How does a small protein hold a mostly helical surface where greasy side chains lie among polar and charged ones? It must cover the former without stranding the latter away from water. The target here is the DH domain of mouse Pleckstrin homology domain-containing family G member 2, and the binder is a 65-residue minibinder that meets it with two helices.

Target sequence: RLERVAREIVETERAYVRDLRSIVEDYLGPLMDGRALGLNMEQVGTLFANIEDIYEFSSELLEDLEGCSSAGGIAECFVQRSEDFDIYTLYCMNYPSSLALLRELSVSPPATLWLQERQAQLRHSLPLQSFLLKPVQRILKYHLLLQELGKHWAEGPDSGGREMVEEAIVSMTAVAWYINDM

Starting binder: GMTADELMYLLLDIADQIQAVIEAGPSPENNAILAELGAEFAATFQRFPEAARREARERRRRRNQ

The two are predicted to dock like this:
């Protein structure tokens, strides 16, 4: 049903923002401040890319979504912010380099120990590598979630909300990956 | 060529495979698989802007007809 999909978008964004906060506060912060792992600033940048920009953006998007009273309002949030989603292009382009660095760290006993102890301290069921994959998965999921929202409208009377959902789908396909061509 | 939607599904499938290998734990075998998946992700991602541009041009042509 339309309301259930709209609620899923908000609830999963809330969980995503919580995960992004943990990456920034529980991993990025300590690695920048401490001598853990011995990473220089270039390596920290390779590992995390622009994750702070994604966290800030997704926090603002979540605030907008939580203020919405309708599925059309949710779609409008995506359309109005559509150009800001291009920050995900940089993150996704960098992700293979981040993964390569994580693989190098995985064969270093001091790095492995620190990461395992940090994960245990935070009581996370997933390692840092899985958390860093979440923005890649999330940008791809927005497209699918908006398509699901549009399916439930296609069977009902035409409304302004349906057109907004269709525009959001087009924008997410074009803007996140395409507008950088400017 | 593949549509933007097909590339999005392919990228998500590659990401899901990466997650599964990460959850299986580090090993020389799993690190080799991650290297292949990372390269496949990069190659697939680079095709996406061209597919999206092609679809935008096609949508515009249909609308103008």
């Amino acid at each position: 049903r339309l309301e259930r999909v709209a609620r899923e978008i908000v609830e999963t964004e809330r969980a995503y923002v919580r995960d992004l906060r943990s990456i920034v506060e529980d991993y990025l912060g300590p690695l920048m401040d401490g001598r853990a792992l011995g990473l220089n600033m270039e390596q920290v940048g390779t590992l995390f890319a622009n994750i702070e920009d994604i966290y800030e953006f997704s926090s603002e998007l979540l605030e907008d979504l939580e203020g919405c009273s309708s599925a059309g309002g949710i779609a409008e949030c995506f359309v109005q912010r559509s150009e800001d989603f291009d920050i995900y292009t940089l993150y996704c382009m960098n992700y293979p380099s981040s993964l390569a660095l994580l693989r190098e760290l995985s064969v270093s006993p001091p790095a492995t120990l620190w990461l395992q102890e940090r994960q245990a301290q935070l009581r996370h069921s997933l390692p840092l590598q899985s958390f860093l994959l979440k923005p890649v998965q999330r940008i791809l999921k927005y497209h699918l979630l908006l398509q699901e929202l549009g399916k439930h409208w296609a069977e009902g009377p035409d409304s302004g909300g349906r057109e907004m959902v269709e525009e959001a789908i087009v924008s997410m396909t074009a803007v996140a990956w395409y507008i950088n061509d400017m | 060529g593949m549509t933007a939607d097909e590339l999005m599904y392919l990228l998500l499938d590659i990401a899901d495979q990466i997650q599964a290998v990460i959850e299986a734990g580090p090993s020389p075998e799993n690190n080799a698989i991650l290297a292949e998946l990372g390269a496949e992700f990069a190659a697939t991602f680079q095709r996406f802007p061209e597919a999206a541009r092609r679809e935008a041009r096609e949508r515009r042509r249909r609308r103008n007809q």

All structures and outcomes here come from computer models, not measurements. Each mutant is built on and compared with the parent sequence, the best design so far. Residues numbered up to 65 are the binder's, and higher numbers are the target's.

## Positions 34 and 42

Q: In helix 2, Leu34 rests on the target's Leu99 and Arg103, and Ala42 on Pro96. Claim: Leu34→Ala with Ala42→Pro makes a better binder. Agree or disagree?

A: Disagree; predicted binding is far worse. Ala34 only grazes Leu99, Pro42 stays on Pro96, and the binder shifts. Lost bulk and a helix-distorting proline are both plausible causes.

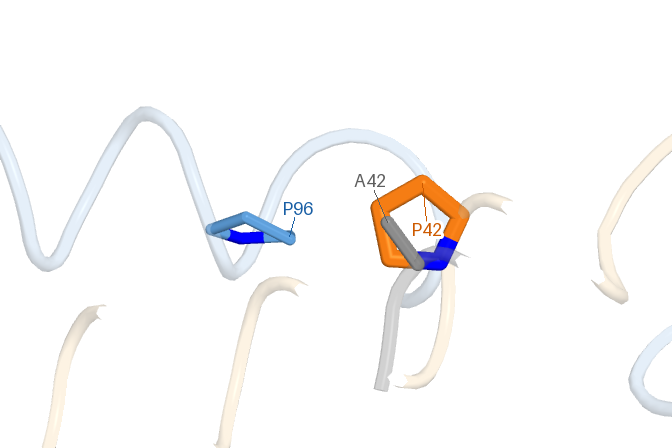
Ala42→Pro beside Pro96, with the old side chain gray, the new one orange and target residues blue. Dashes in these pictures mark polar contacts in a single prediction; the description keeps to bonds found in a majority of the models.

## Positions 53 and 64

Q: In helix 2, Arg53 lies against Tyr178, while Asn64 has no steady partner. How would the binder fare with Arg53→Lys and Asn64→Arg?

A: Likely on par with the parent sequence. Lys53 just brushes Asp181 and Arg64 stays free, so the Tyr178 contact seems dispensable.

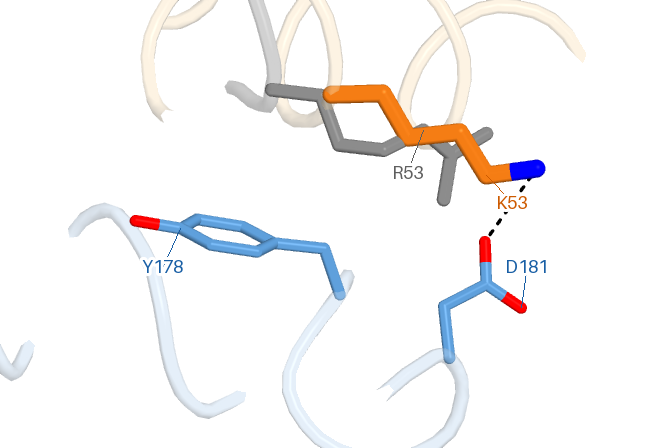
Arg53→Lys near Tyr178 and Asp181.

## Positions 18 and 31

Q: Ile18 in helix 1 touches Leu99 and Leu133. Asn31 in helix 2 touches Arg103 and hydrogen-bonds to Ser106. Does binding survive Ile18→Tyr and Asn31→Leu intact?

A: No, it is predicted to weaken greatly. Tyr18 adds Tyr95, but Leu31 cannot bond to Ser106, and Phe41 and Ala42 leave Pro96. Either mutation may unseat helix 2.

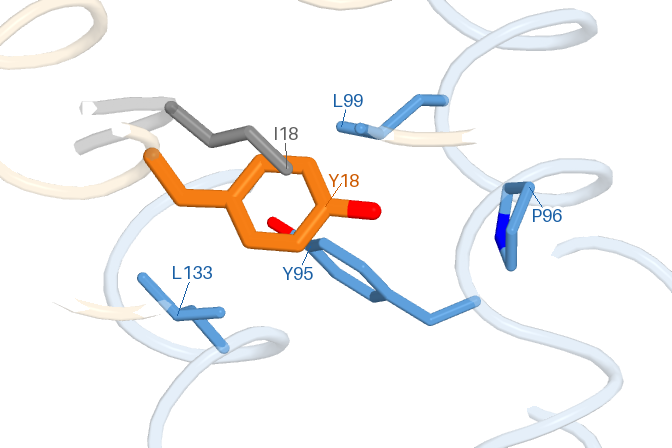
Ile18→Tyr among Tyr95, Pro96, Leu99 and Leu133.

## Positions 18 and 19

Q: Ile18's neighbor Gln19 also touches Leu133, and hydrogen-bonds to Gln137. How does predicted affinity change with Ile18→Met and Gln19→Val?

A: It falls steeply. Met18 trades Leu99 for Tyr95, while Val19 hardly reaches Leu133 or Gln137. Losing the glutamine's length and polar tip probably contributes.

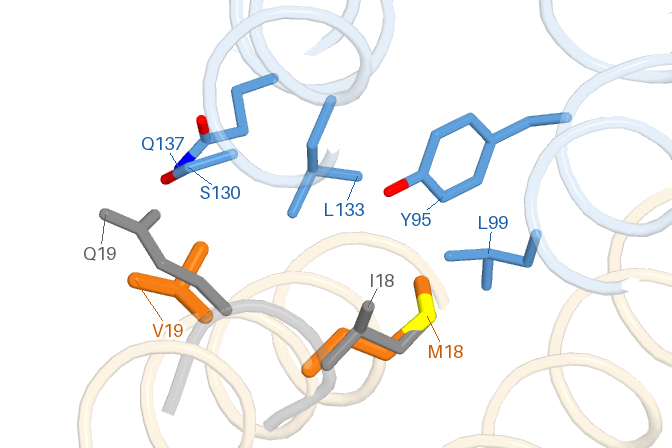
Ile18→Met and Gln19→Val with Tyr95, Leu99, Ser130, Leu133 and Gln137.

## Positions 22 and 35

Q: Ile22 in helix 1 sits on Gln129, and Ala35 in helix 2 skims Arg103. Could Ile22→Asn and Ala35→Glu cost the binder some grip?

A: No, the modelled grip stays about as before. Asn22 hydrogen-bonds to the Gln129 backbone and Glu35 lies against Arg103. These polar partners apparently accept polar neighbors, without net gain.

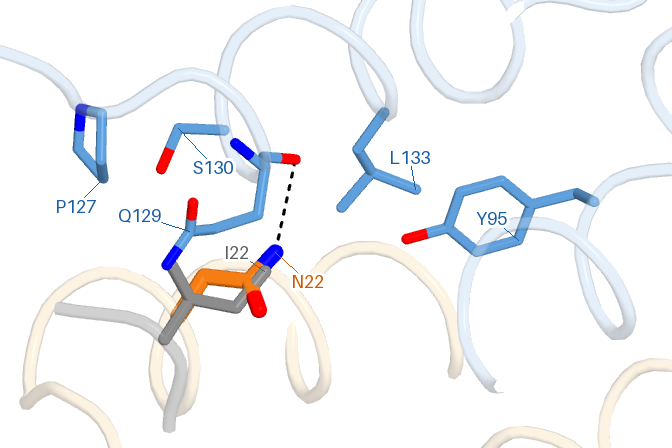
Ile22→Asn near Gln129, with Tyr95, Pro127, Ser130 and Leu133.

## Positions 35 and 53

Q: The parent sequence still has Ala35 skimming Arg103 and Arg53 on Tyr178. Claim: Ala35→Phe with Arg53→Gln binds better. Agree or disagree?

A: Disagree; it is predicted to bind much worse. Phe35 meets Arg103, which Leu34 loses, and Gln53 grazes Asn180. Since Lys53 gives up Tyr178 harmlessly, crowding by the ring is the likelier cause.

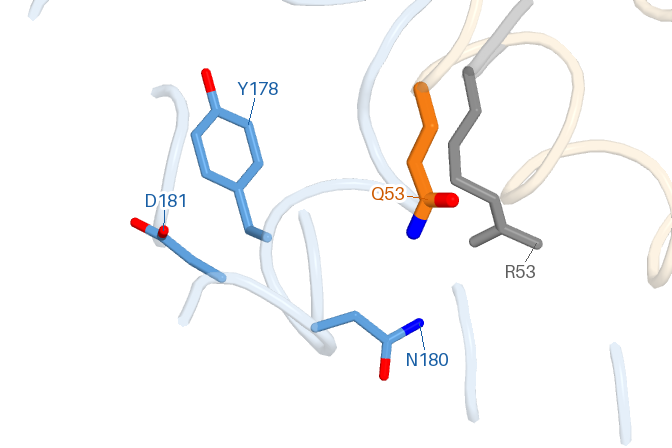
Arg53→Gln near Tyr178, Asn180 and Asp181.

## Positions 11 and 31

Q: Leu11 in helix 1 contacts Leu140, and Asn31 contacts Arg103 and bonds to Ser106. How would the binder fare with Leu11→Val and Asn31→Tyr?

A: Likely far worse than the parent sequence. Val11 keeps Leu140, and Tyr31 hydrogen-bonds to Gln129 instead of Ser106. Ile18, Leu34 and Ala42 lose contacts, perhaps because the larger ring disturbs the fit, though the shorter valine may share the blame.

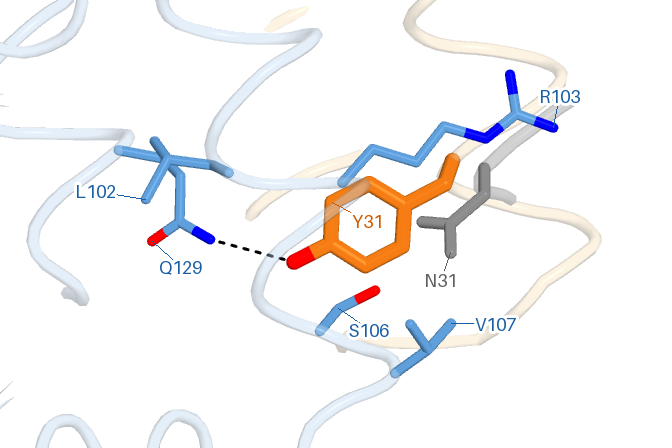
Asn31→Tyr among Leu102, Arg103, Ser106, Val107 and Gln129.

## Positions 8 and 52

Q: Met8 in helix 1 nestles among Leu140, His143, Thr173 and Trp177, while Ala52 in helix 2 scarcely reaches Thr173. Does binding survive Met8→Arg and Ala52→Leu intact?

A: Yes, and it is predicted to improve, so this mutant becomes the parent sequence. Arg8 lies along Leu140 and hydrogen-bonds to His143 and the Thr173 backbone, while Asp5 loses its His143 bond. Leu52 covers Thr173 and Ala174. Arginine's greasy stem and polar tip may suit this mixed patch, and leucine may fill a gap.

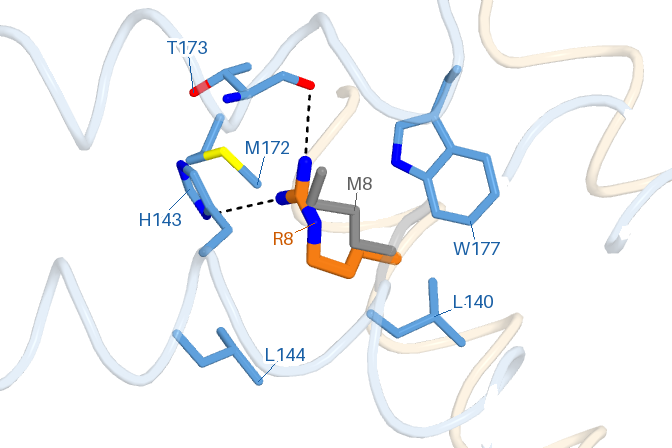
Met8→Arg among Leu140, His143, Leu144, Met172, Thr173 and Trp177.

## Positions 12 and 48

Q: Leu12 in helix 1 touches Leu140 and Lys141, and Phe48 in helix 2 rests on Trp177. What happens to predicted affinity with Leu12→Phe and Phe48→Tyr?

A: It falls. Phe12 keeps only Leu140. Tyr48 leaves Trp177 for Ala176 and bonds to the Thr173 backbone, which Arg8 loses. The new bond seems merely to replace another while packing suffers.

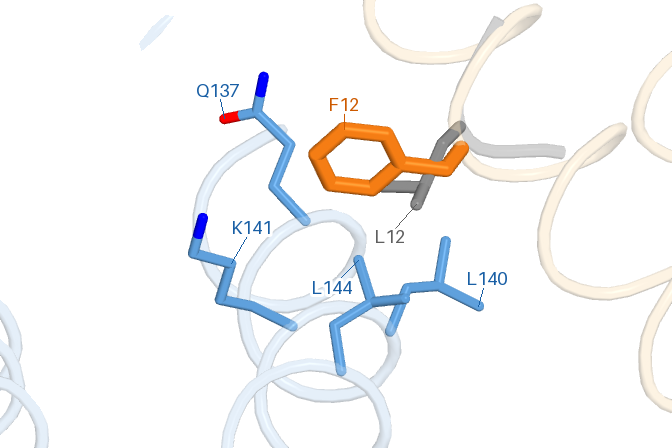
Leu12→Phe with Gln137, Leu140, Lys141 and Leu144.

## Positions 19 and 41

Q: Gln19 bonds to Gln137, and Phe41 in helix 2 covers Cys92, Pro96 and Val136. Could Gln19→Asn and Phe41→Glu cost some grip?

A: Yes, the predicted grip loosens. The shorter Asn19 bonds to Ser130 instead, and Glu41 makes only glancing contact. A charge probably suits this nonpolar patch poorly.

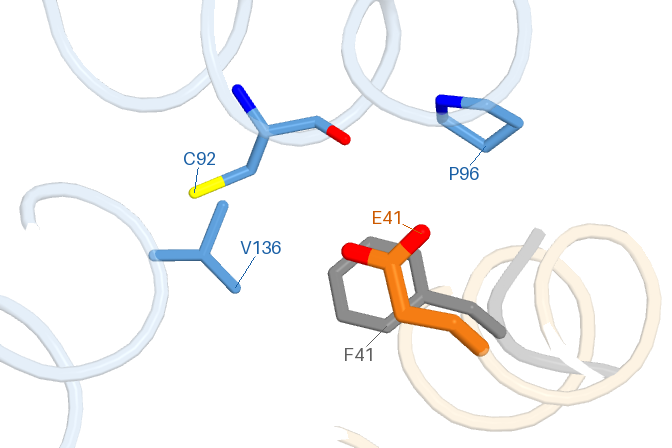
Phe41→Glu facing Cys92, Pro96 and Val136.

## Positions 11 and 35

Q: Leu11 sits on Leu140, and Ala35 skims Arg103. Claim: Leu11→Phe with Ala35→Phe binds better. Agree or disagree?

A: Disagree; modelled binding is far worse. Phe11 adds Val136 and Phe35 meets Arg103, while Leu12 loses Lys141. These contacts hardly explain the drop, but both mutants carrying Phe35 fare badly.

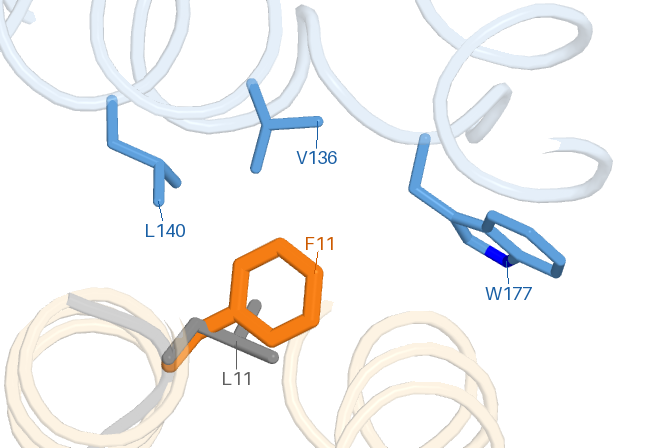
Leu11→Phe with Val136, Leu140 and Trp177.

## Positions 9 and 45

Q: Tyr9 in helix 1 leans on Leu144, and Phe45 in helix 2 spans Cys92, Met93 and Trp177. How would the binder fare with Tyr9→Ile and Phe45→Ala?

A: Likely worse than the parent sequence. Ile9 finds no steady partner and Ala45 keeps only Trp177, presumably leaving greasy surface uncovered at both sites.

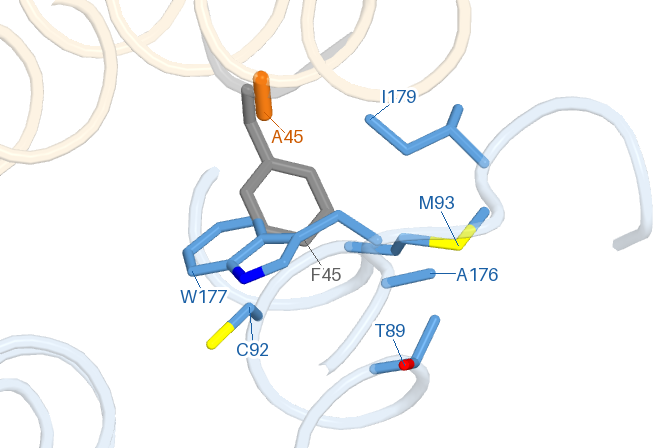
Phe45→Ala with Thr89, Cys92, Met93, Ala176, Trp177 and Ile179.

## Positions 5 and 49

Q: Asp5 in helix 1 grazes His143 and Gln147, and Pro49 in helix 2 grazes Trp177 and Ile179. Does binding survive Asp5→Glu and Pro49→Leu intact?

A: Yes, and the prediction improves, making this the new parent sequence. Glu5 only brushes Gln147, Leu49 settles against Trp177, and Arg8 moves its backbone bond from Thr173 to Leu140. Leucine may both cover the tryptophan and steady the helix, though its effect is not isolated.

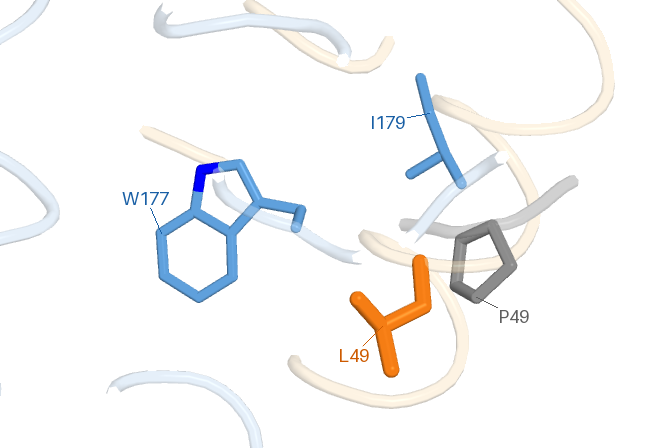
Pro49→Leu beside Trp177 and Ile179.

## Positions 45 and 57

Q: Phe45 spans Cys92, Met93 and Trp177, while Arg57, further along helix 2, has no steady partner. How does predicted affinity respond to Phe45→Leu and Arg57→Tyr?

A: It holds steady. Leu45 keeps Cys92 and Met93, and Tyr57 stays free. With Leu49 on Trp177, position 45 seems to need nonpolar bulk more than a ring.

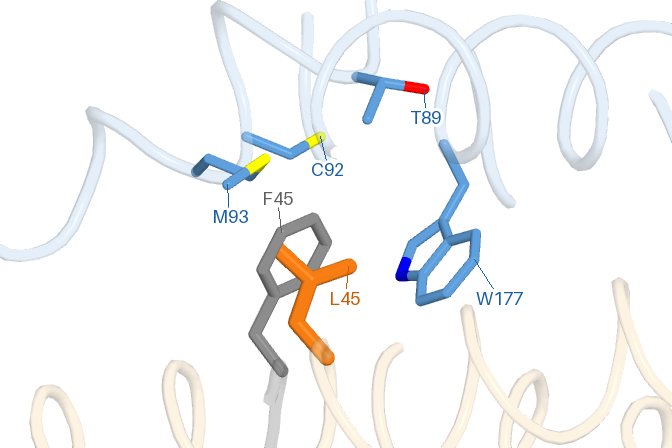
Phe45→Leu with Thr89, Cys92, Met93 and Trp177.

## Positions 15 and 59

Q: Ala15 in helix 1 lightly touches Leu133 and Gln137, and Arg59 in helix 2 skims Ala174. Could Ala15→Glu and Arg59→Ala cost some grip?

A: Yes, the computed grip loosens sharply. The binder adopts a different pose, with Glu15 grazing Gln137 and Ala59 free. There may be no room for a larger, charged residue at 15.

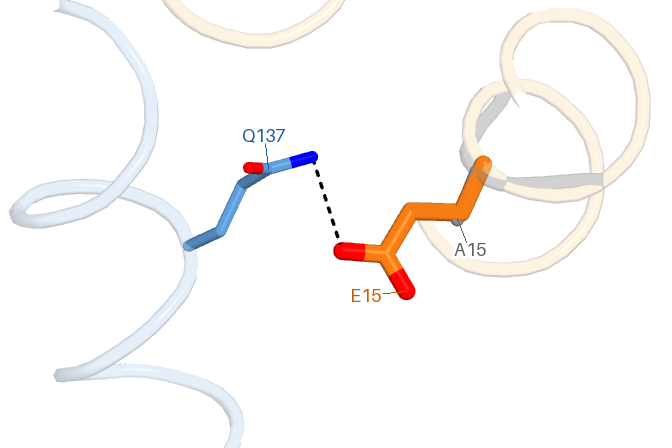
Ala15→Glu near Gln137, with the old binder laid onto the new pose.

## Positions 18 and 52

Q: Ile18 touches Leu99 and Leu133, and Leu52 now touches Thr173 and Trp177. Claim: Ile18→Phe with Leu52→Val binds better. Agree or disagree?

A: Disagree; the prediction is about equal. Phe18 adds Tyr95 and Val52 moves to Ala174, while Asn31 loses its Ser106 bond and Leu34 leaves Arg103. Gains and losses may cancel. Neither a ring at 18 nor losing that bond seems enough to explain the earlier large drops.

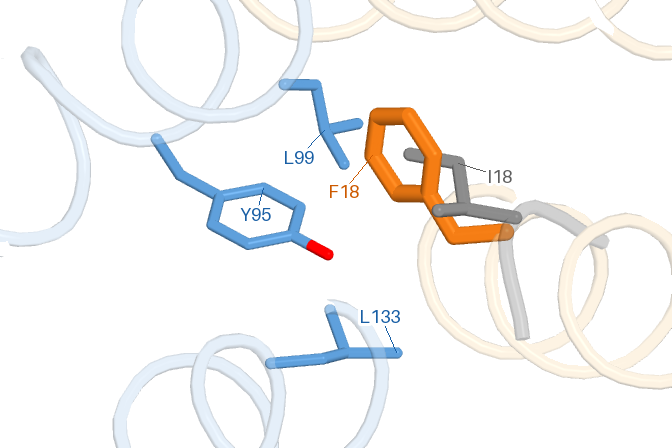
Ile18→Phe among Tyr95, Leu99 and Leu133.

## Positions 41 and 56

Q: In helix 2, Phe41 covers Pro96 and Val136, and Ala56 has no steady partner. How would the binder fare with Phe41→Arg and Ala56→Val?

A: Likely far worse, and no reliable bound arrangement emerges. Without contacts to read, the cause is uncertain, but as with Glu41, a charge on this greasy patch is suspect.

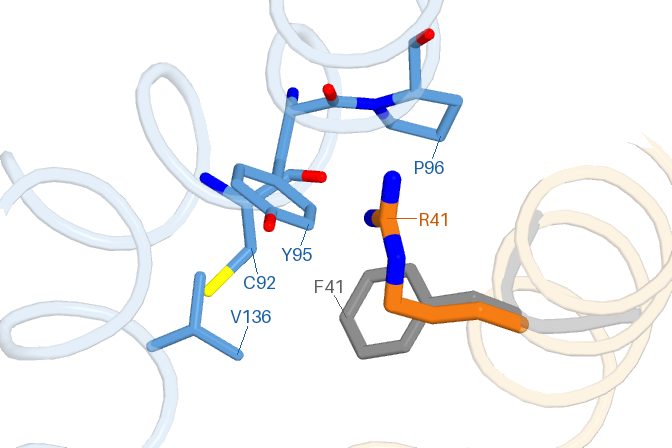
Phe41→Arg near Cys92, Tyr95, Pro96 and Val136, with the mutant laid onto the earlier design's pose.

## What this target wants

The best design carries Asp5→Glu, Met8→Arg, Pro49→Leu and Ala52→Leu. It is predicted to bind far better than the start, with a confidently modelled interface.

Final binder: GMTAEELRYLLLDIADQIQAVIEAGPSPENNAILAELGAEFAATFQRFLEALRREARERRRRRNQ

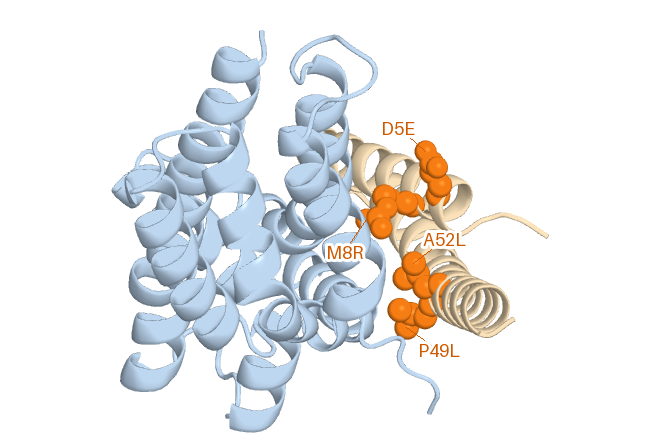
The final complex, target pale blue and binder pale orange, with side chains that differ from the start as orange spheres.

Because mutations come in pairs, single-position preferences are inferences. The predictions favor a nonpolar core: Leu11 and Leu12 on the target's Leu140, Tyr9 on Leu144, isoleucine or phenylalanine at 18 and Leu34 around Leu99, Phe41 over Pro96 and Val136, and phenylalanine or leucine at 45 on Cys92 and Met93. Phe48, Leu49 and Leu52 surround Trp177.

Around this core they favor polar side chains that reach a partner: Arg8 to the Leu140 backbone, Gln19 to Gln137 and Asn31 to Ser106. Positions 22, 53, 57 and 64 tolerate some change. The predictions argue against charge at 15 or 41, a ring at 35, proline at 42 or 49, and trimming 34 or 45 to alanine.